# A nanobody against a Guyparkeria CsbD family protein

The target is a CsbD family protein from Guyparkeria, possibly a single domain of it, and the binder is a 123-residue nanobody.

Target sequence: MSAGRRRLPTMKRAKLHRSSVMKWDHIAGNWRSFIGHAEEYWGKITGDEFAVLEGKKDELIGKIQARYGVSEQEAREQIQEFQKRMKEELGAEGVPKK

Starting design: QVQLVETGGGLVQAGGSLRLSCAASGSISSIRSMGWFRQAPGKEREFVATIIWSSGNTYYADSVKGRFTISRDNGKNMVYLQMHSLKPEDTAIYYCAASKFAAPPRARFWDYWGQGTQVTVSS

Co-folded model of the target and the binder:
Amino acid sequence: MSAGRRRLPTMKRAKLHRSSVMKWDHIAGNWRSFIGHAEEYWGKITGDEFAVLEGKKDELIGKIQARYGVSEQEAREQIQEFQKRMKEELGAEGVPKK
Amino acid sequence: QVQLVETGGGLVQAGGSLRLSCAASGSISSIRSMGWFRQAPGKEREFVATIIWSSGNTYYADSVKGRFTISRDNGKNMVYLQMHSLKPEDTAIYYCAASKFAAPPRARFWDYWGQGTQVTVSS
């Protein structure tokens, strides 16, 4: 009865757990390497402004809200999309070259 | 998926005006900005204008500032480009585009594209 079930599972939960996105802690821990990629999506935020954020997600949310006039929820959704694209481009543990 | 359809292109005399329309349909809840790009023969697709969907904030290429206005219809999934004081160098295929991000600076980071509409400005 219990055999084999946990593994496939609960695809909803597995999706959240195993995630199609790169973990934010990885991006934050390598933040300066990711700034160039972030600029490609949020071009109204300068590289210096990104650097000041030091990979702090709440500060990035606030900067996106202020610069683009979007809600906190919309900023969070854009960050999730960024994390997805970073995983697609670099793999879960990748870091941009330069 | 999102589908974009441009209309309103055509032939116009230099100094004239033209209004382009773009209708968006499909899974539009994820769209955060819409905009216009253009491509002249032998050139790369270049940014023209964008509007942030929720805030209404707009941004323009320097070459069109003061002549072109991007807007959206309130409550509809329509974006417009009003073009005034048209010049022969504005001749191009104009593409409507949409993005999940607020106004990415380069064309390759826009997620959805229309088929384009030709604008020809004669001298």

Residues are numbered sequentially along each chain, not by an antibody scheme. All structures and effects here come from computation, not from experiment.

The starting design sits against a largely helical surface. In CDR3, Phe101 nestles among target Tyr41, Trp42, Gln78, Glu81, Phe82 and Arg85, with Ala102, Pro105 and Phe109 making contacts nearby. CDR2 lies along target Lys44, the Arg67 to Gly69 stretch and Glu74. Salt bridges join binder Arg32 (CDR1) to target Glu77, binder Arg108 to target Glu40, and binder Asp111 to target Arg85.

Each round applies one or two swaps to the running best, which is initially the starting design.

## CDR2 and the Arg85 side of CDR3

Round 1 is Ile52Arg, in CDR2, where the isoleucine only grazes target Tyr68 and Val70. The variant is predicted to leave the binder less able to bind the target. No reliable pose emerges, so there are no new contacts to read. A long, charged side chain may be a poor match for these hydrophobic neighbors.

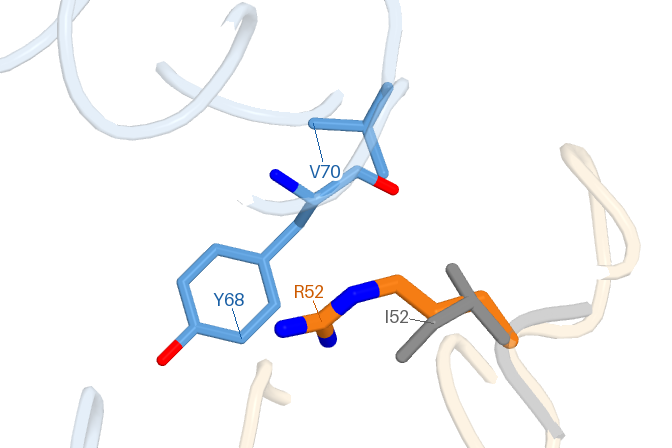
Ile52Arg laid onto the earlier pose near target Tyr68 and Val70, with the old side chain gray, the new one orange and target residues blue. Dashes in these pictures mark polar contacts in a single prediction; the text follows the consensus of the predictions, so the two can differ.

Round 2, Asp111Ser, replaces the CDR3 aspartate that pairs with target Arg85. For binding, the computed result is a loss relative to the running best. The variant cannot be placed with confidence. Serine is short and neutral, so losing the salt bridge is the likely cause.

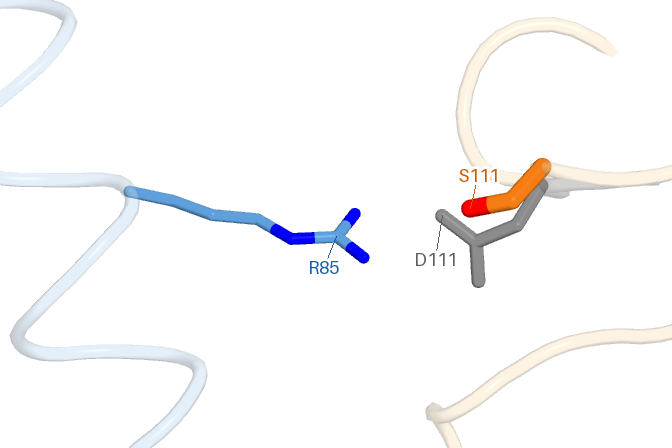
Asp111Ser laid onto the earlier pose, beside target Arg85.

Round 3 is Phe101Leu, at the ring lodged between target Tyr41, Trp42 and Phe82 and their polar neighbors. Should it be adopted, the target is expected to be held more weakly. The pose becomes uncertain. Leucine is still hydrophobic, but presumably cannot fill the pocket as a flat aromatic ring does.

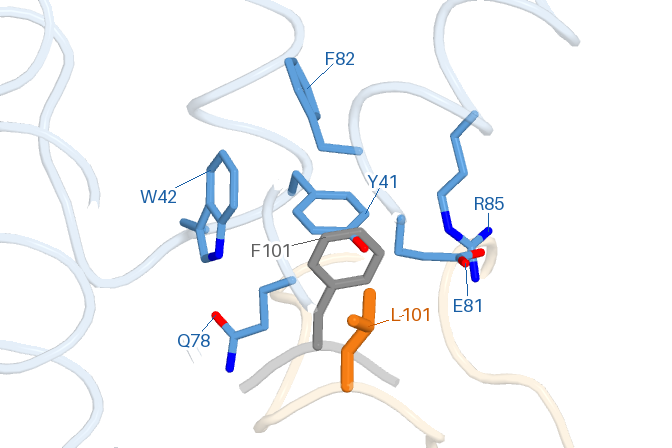
Phe101Leu among target Tyr41, Trp42, Gln78, Glu81, Phe82 and Arg85.

Round 4 pairs Ser54Arg with Ala103Ser. Ser54 in CDR2 hydrogen-bonds to target Glu74, while Ala103 in CDR3 brushes target Tyr41 and Tyr68. Together they are predicted to hurt binding, and the model settles on no convincing pose. Arginine could complement the glutamate but may be too bulky here, though either swap could be responsible.

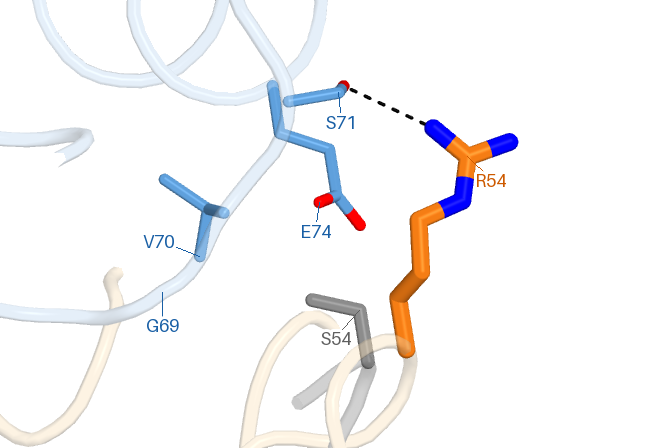
Ser54Arg near target Gly69, Val70, Ser71 and Glu74.

Round 5 combines Phe101Tyr and Asp111Trp, changing the ring in the target's aromatic pocket and the partner of target Arg85. The pair probably impairs binding, by the prediction. No dependable pose results. Removing the charge at 111 could explain this, given round 2, so the effect of the tyrosine hydroxyl remains unknown.

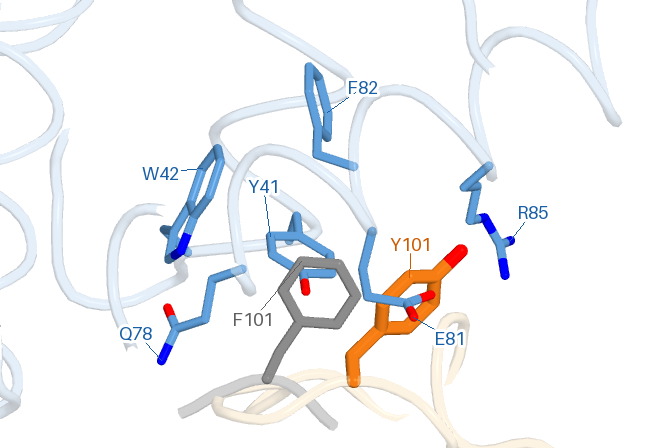
Phe101Tyr among target Tyr41, Trp42, Gln78, Glu81, Phe82 and Arg85.

## CDR1 and the Tyr68 face

Round 6 is Arg32His. This CDR1 arginine rests against target Glu74 and forms a salt bridge with target Glu77. The modelled variant engages the target less strongly than the running best does, and its placement is unresolved. Shorter and mostly uncharged, histidine probably serves this acidic patch poorly.

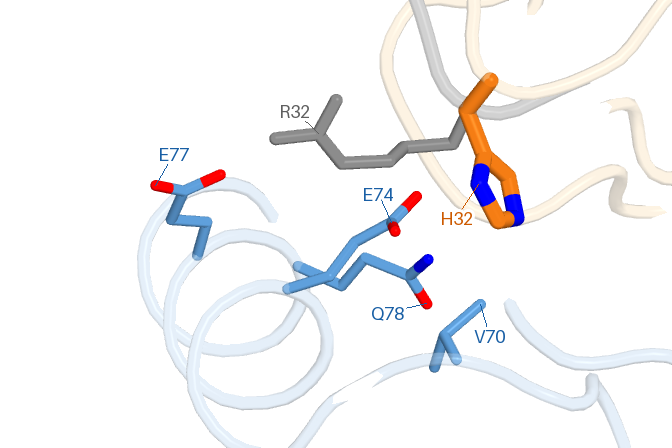
Arg32His near target Val70, Glu74, Glu77 and Gln78.

Round 7 makes two CDR2 swaps, Ile52Val and Tyr59Trp. Ile52 lightly touches target Tyr68 and Val70, while Tyr59 leans on target Lys44 and hydrogen-bonds to the backbone of target Arg67. The variant is predicted to leave the binder far better able to bind, and both swaps carry forward. Val52 keeps the same light contacts. Trp59 gives up the hydrogen bond but lies against both Lys44 and Tyr68. The broader ring is a plausible source of the gain, although neither swap is tested alone.

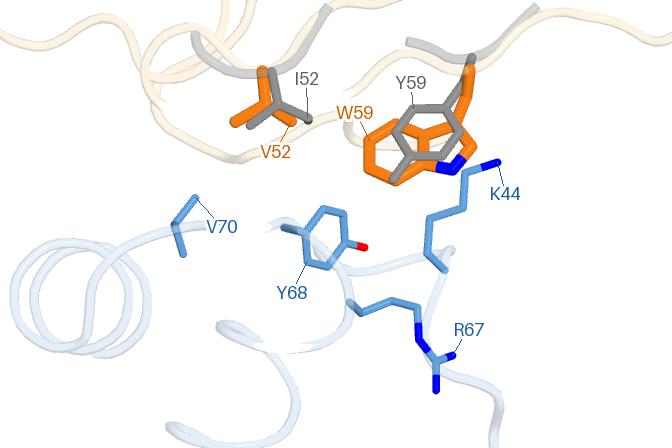
Tyr59Trp and Ile52Val beside target Lys44, Arg67, Tyr68 and Val70.

## CDR3 at the aromatic pocket

Round 8 joins Phe101Trp to Arg108Asn, altering the ring beside target Trp42 and Phe82 and the arginine bridging to target Glu40. The computed result for binding is a large loss relative to the running best, with no trustworthy pose. Tryptophan may overfill the pocket, and asparagine cannot form a salt bridge, but the two effects cannot be separated.

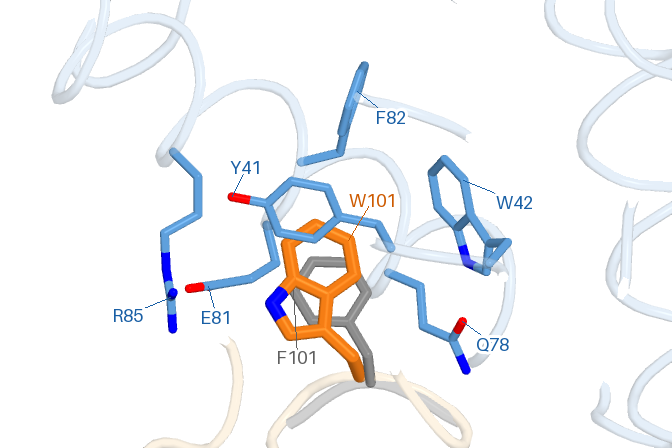
Phe101Trp among target Tyr41, Trp42, Gln78, Glu81, Phe82 and Arg85.

Round 9 is Phe101Gln, on its own, in the same pocket. Should it be adopted, the target is expected to be held much more weakly. The binder finds no clear position. A flexible, polar amide is probably a poor substitute for a ring among the target's aromatic side chains.

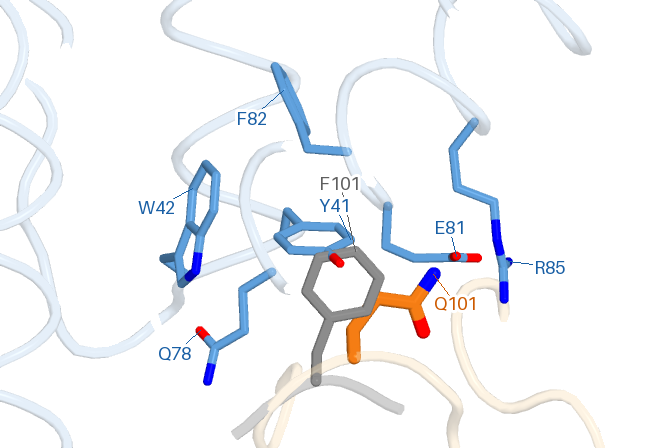
Phe101Gln among target Tyr41, Trp42, Gln78, Glu81, Phe82 and Arg85.

Round 10 puts a small side chain in place of that ring with Phe101Ser. It is predicted to hurt binding badly, and again the pose is undetermined. Serine would leave most of the pocket empty.

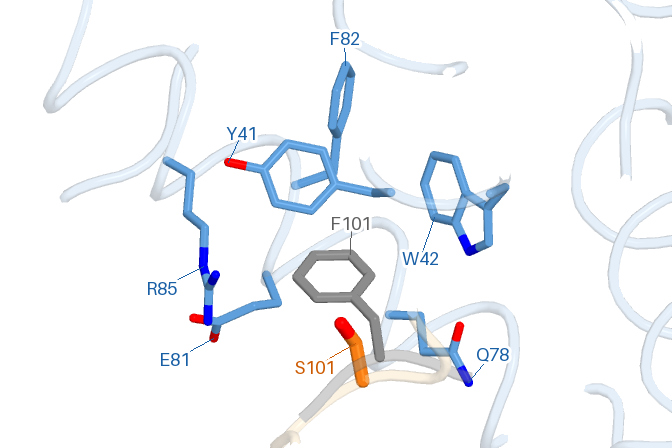
Phe101Ser laid onto the earlier pose, among target Tyr41, Trp42, Gln78, Glu81, Phe82 and Arg85.

Round 11 moves next door with Ala102Tyr. The alanine touches target Tyr68, and its backbone hydrogen-bonds to target Gln78. In the model, the swap probably improves binding, and it joins the running best. Tyr102 keeps the hydrogen bond and spreads across target Ile64, Tyr68, Val70 and Gln78, apparently covering a hydrophobic patch that alanine leaves largely unused.

The surrounding loop adjusts too. Binder Arg106 takes over the Glu40 salt bridge from Arg108, and Ala103 meets target Lys44. Target Gln78 gains a hydrogen bond to the backbone of binder Lys100 and loses contact with Phe101.

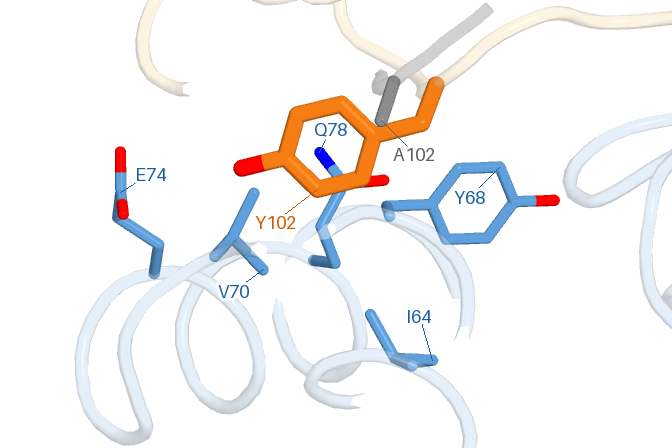
Ala102Tyr against target Ile64, Tyr68, Val70, Glu74 and Gln78.

Round 12 combines Phe101His, in the aromatic pocket, with Pro105Asn, where the proline rests on target Glu40 and Gly43. The modelled variant engages the target far less strongly than the running best does. The pose shifts: His101 hydrogen-bonds to target Glu81 and touches Arg85, but leaves Tyr41, Trp42 and Phe82. Asn105 only skims the target, and binder Ser55 and Lys100 lose contacts, although Arg32 gains a salt bridge to Glu81. Polar contacts seem not to replace the aromatic packing, but the loss of the rigid proline may also contribute.

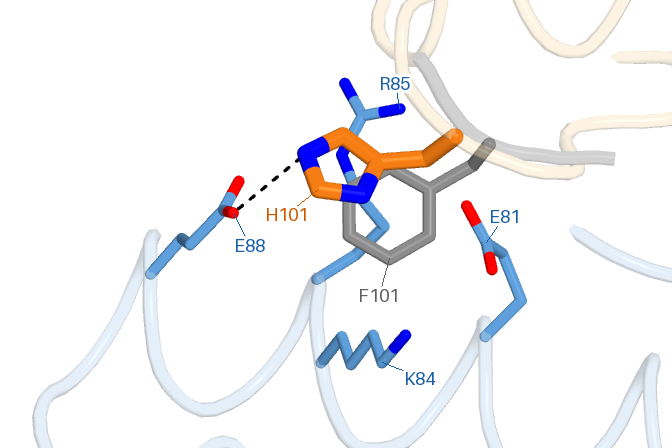
Phe101His near target Glu81, Lys84, Arg85 and Glu88, with the old binder laid onto the new pose.

## Position 52 beside Tyr68

Round 13 is Val52Thr. In the running best, this valine now sits against target Tyr68. The variant is predicted to leave the binder much less able to bind. Thr52 makes no lasting contact, binder Ser55 loses its hold on target Tyr68 and Gly69, and Lys100 parts from target Glu81. Threonine has nearly the shape of valine, so its polarity is the likely problem, in keeping with the arginine result.

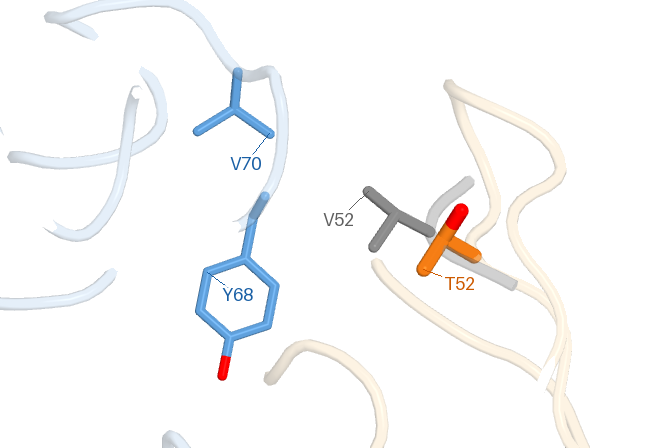
Val52Thr beside target Tyr68 and Val70.

## CDR3 along Glu40, Lys44 and Arg85

Round 14, Arg106Thr, replaces the current salt-bridge partner of target Glu40. For binding, the computed result is a large loss relative to the running best. Thr106 has no consistent contact, and binder Ala103 and Pro105 slip off target Lys44 and Gly43. Arg108 resumes its bridge to Glu40 and Pro104 meets target Tyr41, without making up the difference. This suggests that it matters which position supplies the charge, perhaps because that sets how the loop lies.

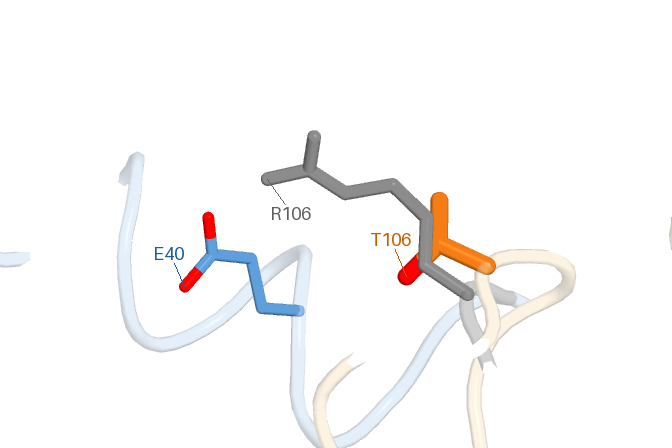
Arg106Thr near target Glu40.

Round 15 is Ala103Gly, removing the methyl group that touches target Lys44. Should it be adopted, the target is expected to be held more tightly, and so it carries forward. Gly103 makes no steady contact. Also gone are the contacts of binder Val52 with target Tyr68 and Pro105 with target Glu40, and the Tyr102 backbone hydrogen bond to target Gln78. The contacts do not explain the gain, though glycine might relieve strain in the loop.

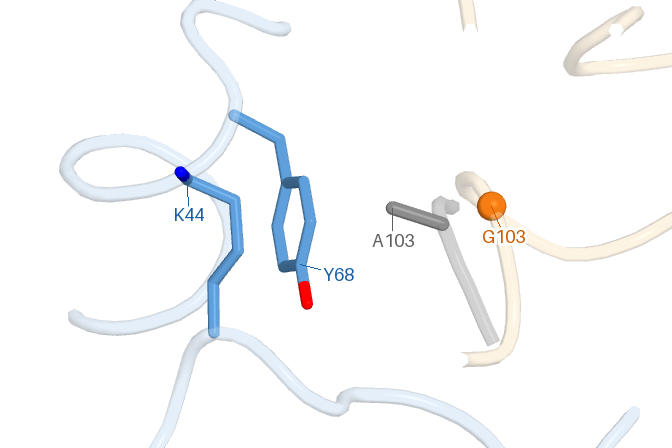
Ala103Gly near target Lys44 and Tyr68.

Round 16 pairs Pro104His with Asp111Gln. The proline grazes target Glu40 and Tyr41, and the aspartate bridges to target Arg85. The pair is predicted to hurt binding severely. His104 hydrogen-bonds to the backbone of target Glu39 and rests on Glu40, while binder Tyr102 reaches target Glu74. However, Gln111 scarcely meets Arg85, and the bridge from binder Arg106 to Glu40 breaks. Losing these salt bridges plausibly outweighs the new contacts, though neither swap can be singled out.

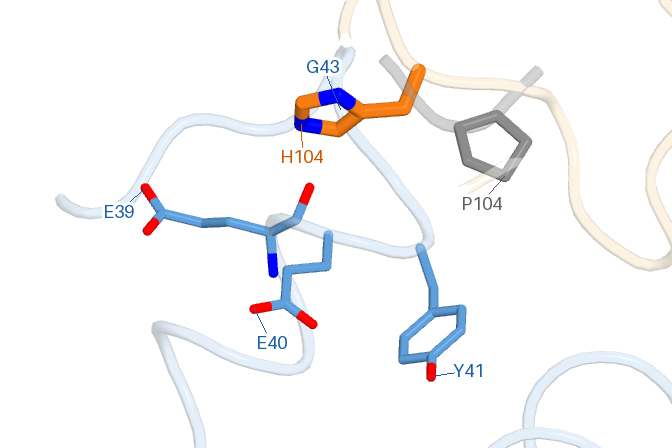
Pro104His near target Glu39, Glu40, Tyr41 and Gly43.

Round 17 is Phe109Pro, at a ring lying against target Glu40 and Tyr41. By the prediction, it probably impairs binding greatly. No credible pose remains. Proline removes the aromatic surface and constrains the backbone, and either could unseat CDR3.

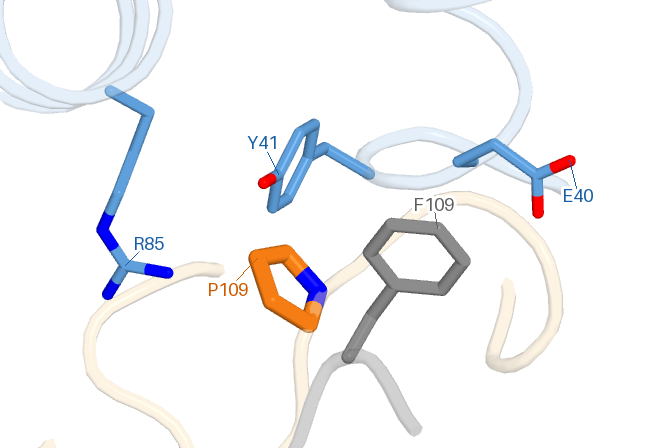
Phe109Pro laid onto the earlier pose, near target Glu40, Tyr41 and Arg85.

Round 18 combines Tyr102Phe and Arg106Pro. The tyrosine covers target Ile64, Tyr68, Val70 and Gln78, and the arginine pairs with target Glu40. The modelled variant engages the target much less strongly than the running best does. Phe102 covers the same patch and regains the backbone hydrogen bond to Gln78, whereas Pro106 merely touches Glu40. CDR2 contacts also rearrange, with Asn57 and Thr58 bonding to target Lys44 and Trp59 leaving Tyr68. Given round 14, the missing arginine is the likelier cause, but a role for the tyrosine hydroxyl is not excluded.

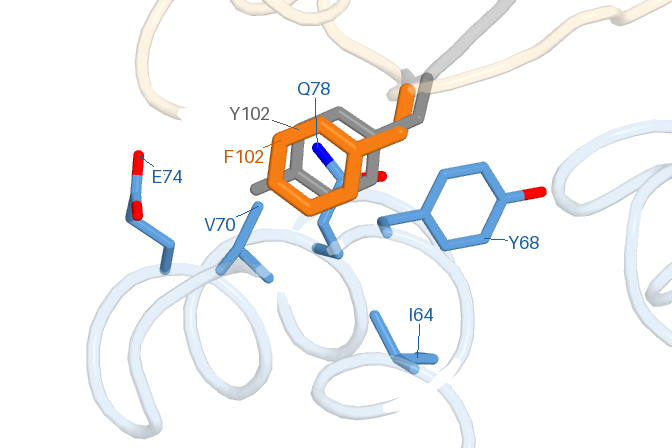
Tyr102Phe against target Ile64, Tyr68, Val70, Glu74 and Gln78.

Round 19 is Asp111Leu, again at the partner of target Arg85. The variant is predicted to leave the binder far less able to bind. Leu111 makes only glancing contact with the arginine. Leucine is roughly similar to aspartate in shape, which points to the negative charge as what matters.

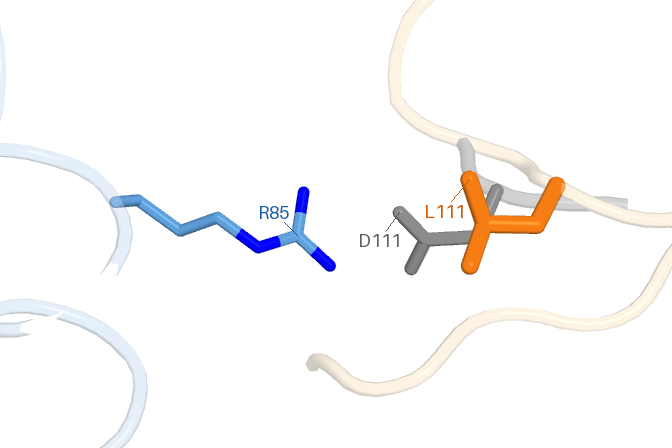
Asp111Leu beside target Arg85.

## The whole interface

The overall best is the design from round 15, carrying Ile52Val, Tyr59Trp, Ala102Tyr and Ala103Gly. It is predicted to bind far better than the starting design, and its interface is modelled with confidence.

Final design: QVQLVETGGGLVQAGGSLRLSCAASGSISSIRSMGWFRQAPGKEREFVATIVWSSGNTWYADSVKGRFTISRDNGKNMVYLQMHSLKPEDTAIYYCAASKFYGPPRARFWDYWGQGTQVTVSS

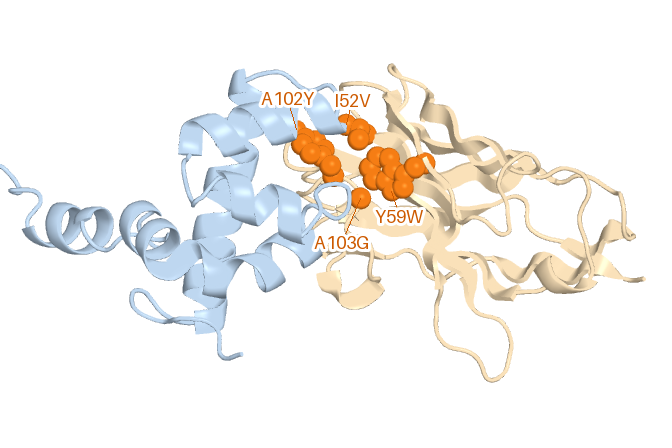
The final complex, with the target pale blue, the binder pale orange and the side chains that differ from the start as orange spheres.

The predictions favor a core of aromatic binder side chains. Phe101 fills the pocket at target Tyr41, Trp42 and Phe82, and every variant replacing it fares worse. Tyr102 covers target Ile64, Tyr68 and Val70, and Phe109 lies on target Glu40 and Tyr41. In CDR2, the favored pairing is Trp59, against target Lys44 and Tyr68, with a small nonpolar Val52.

Around that core, they favor complementary charges: binder Arg32 for target Glu77, Arg106 for Glu40, and Asp111 for Arg85. Glycine is preferred to alanine at binder position 103, for reasons that remain unclear.

The predictions argue against smaller or polar residues at binder position 101, polar or charged ones at 52, proline at 109, and giving up any of those salt bridges, even where new contacts appear elsewhere.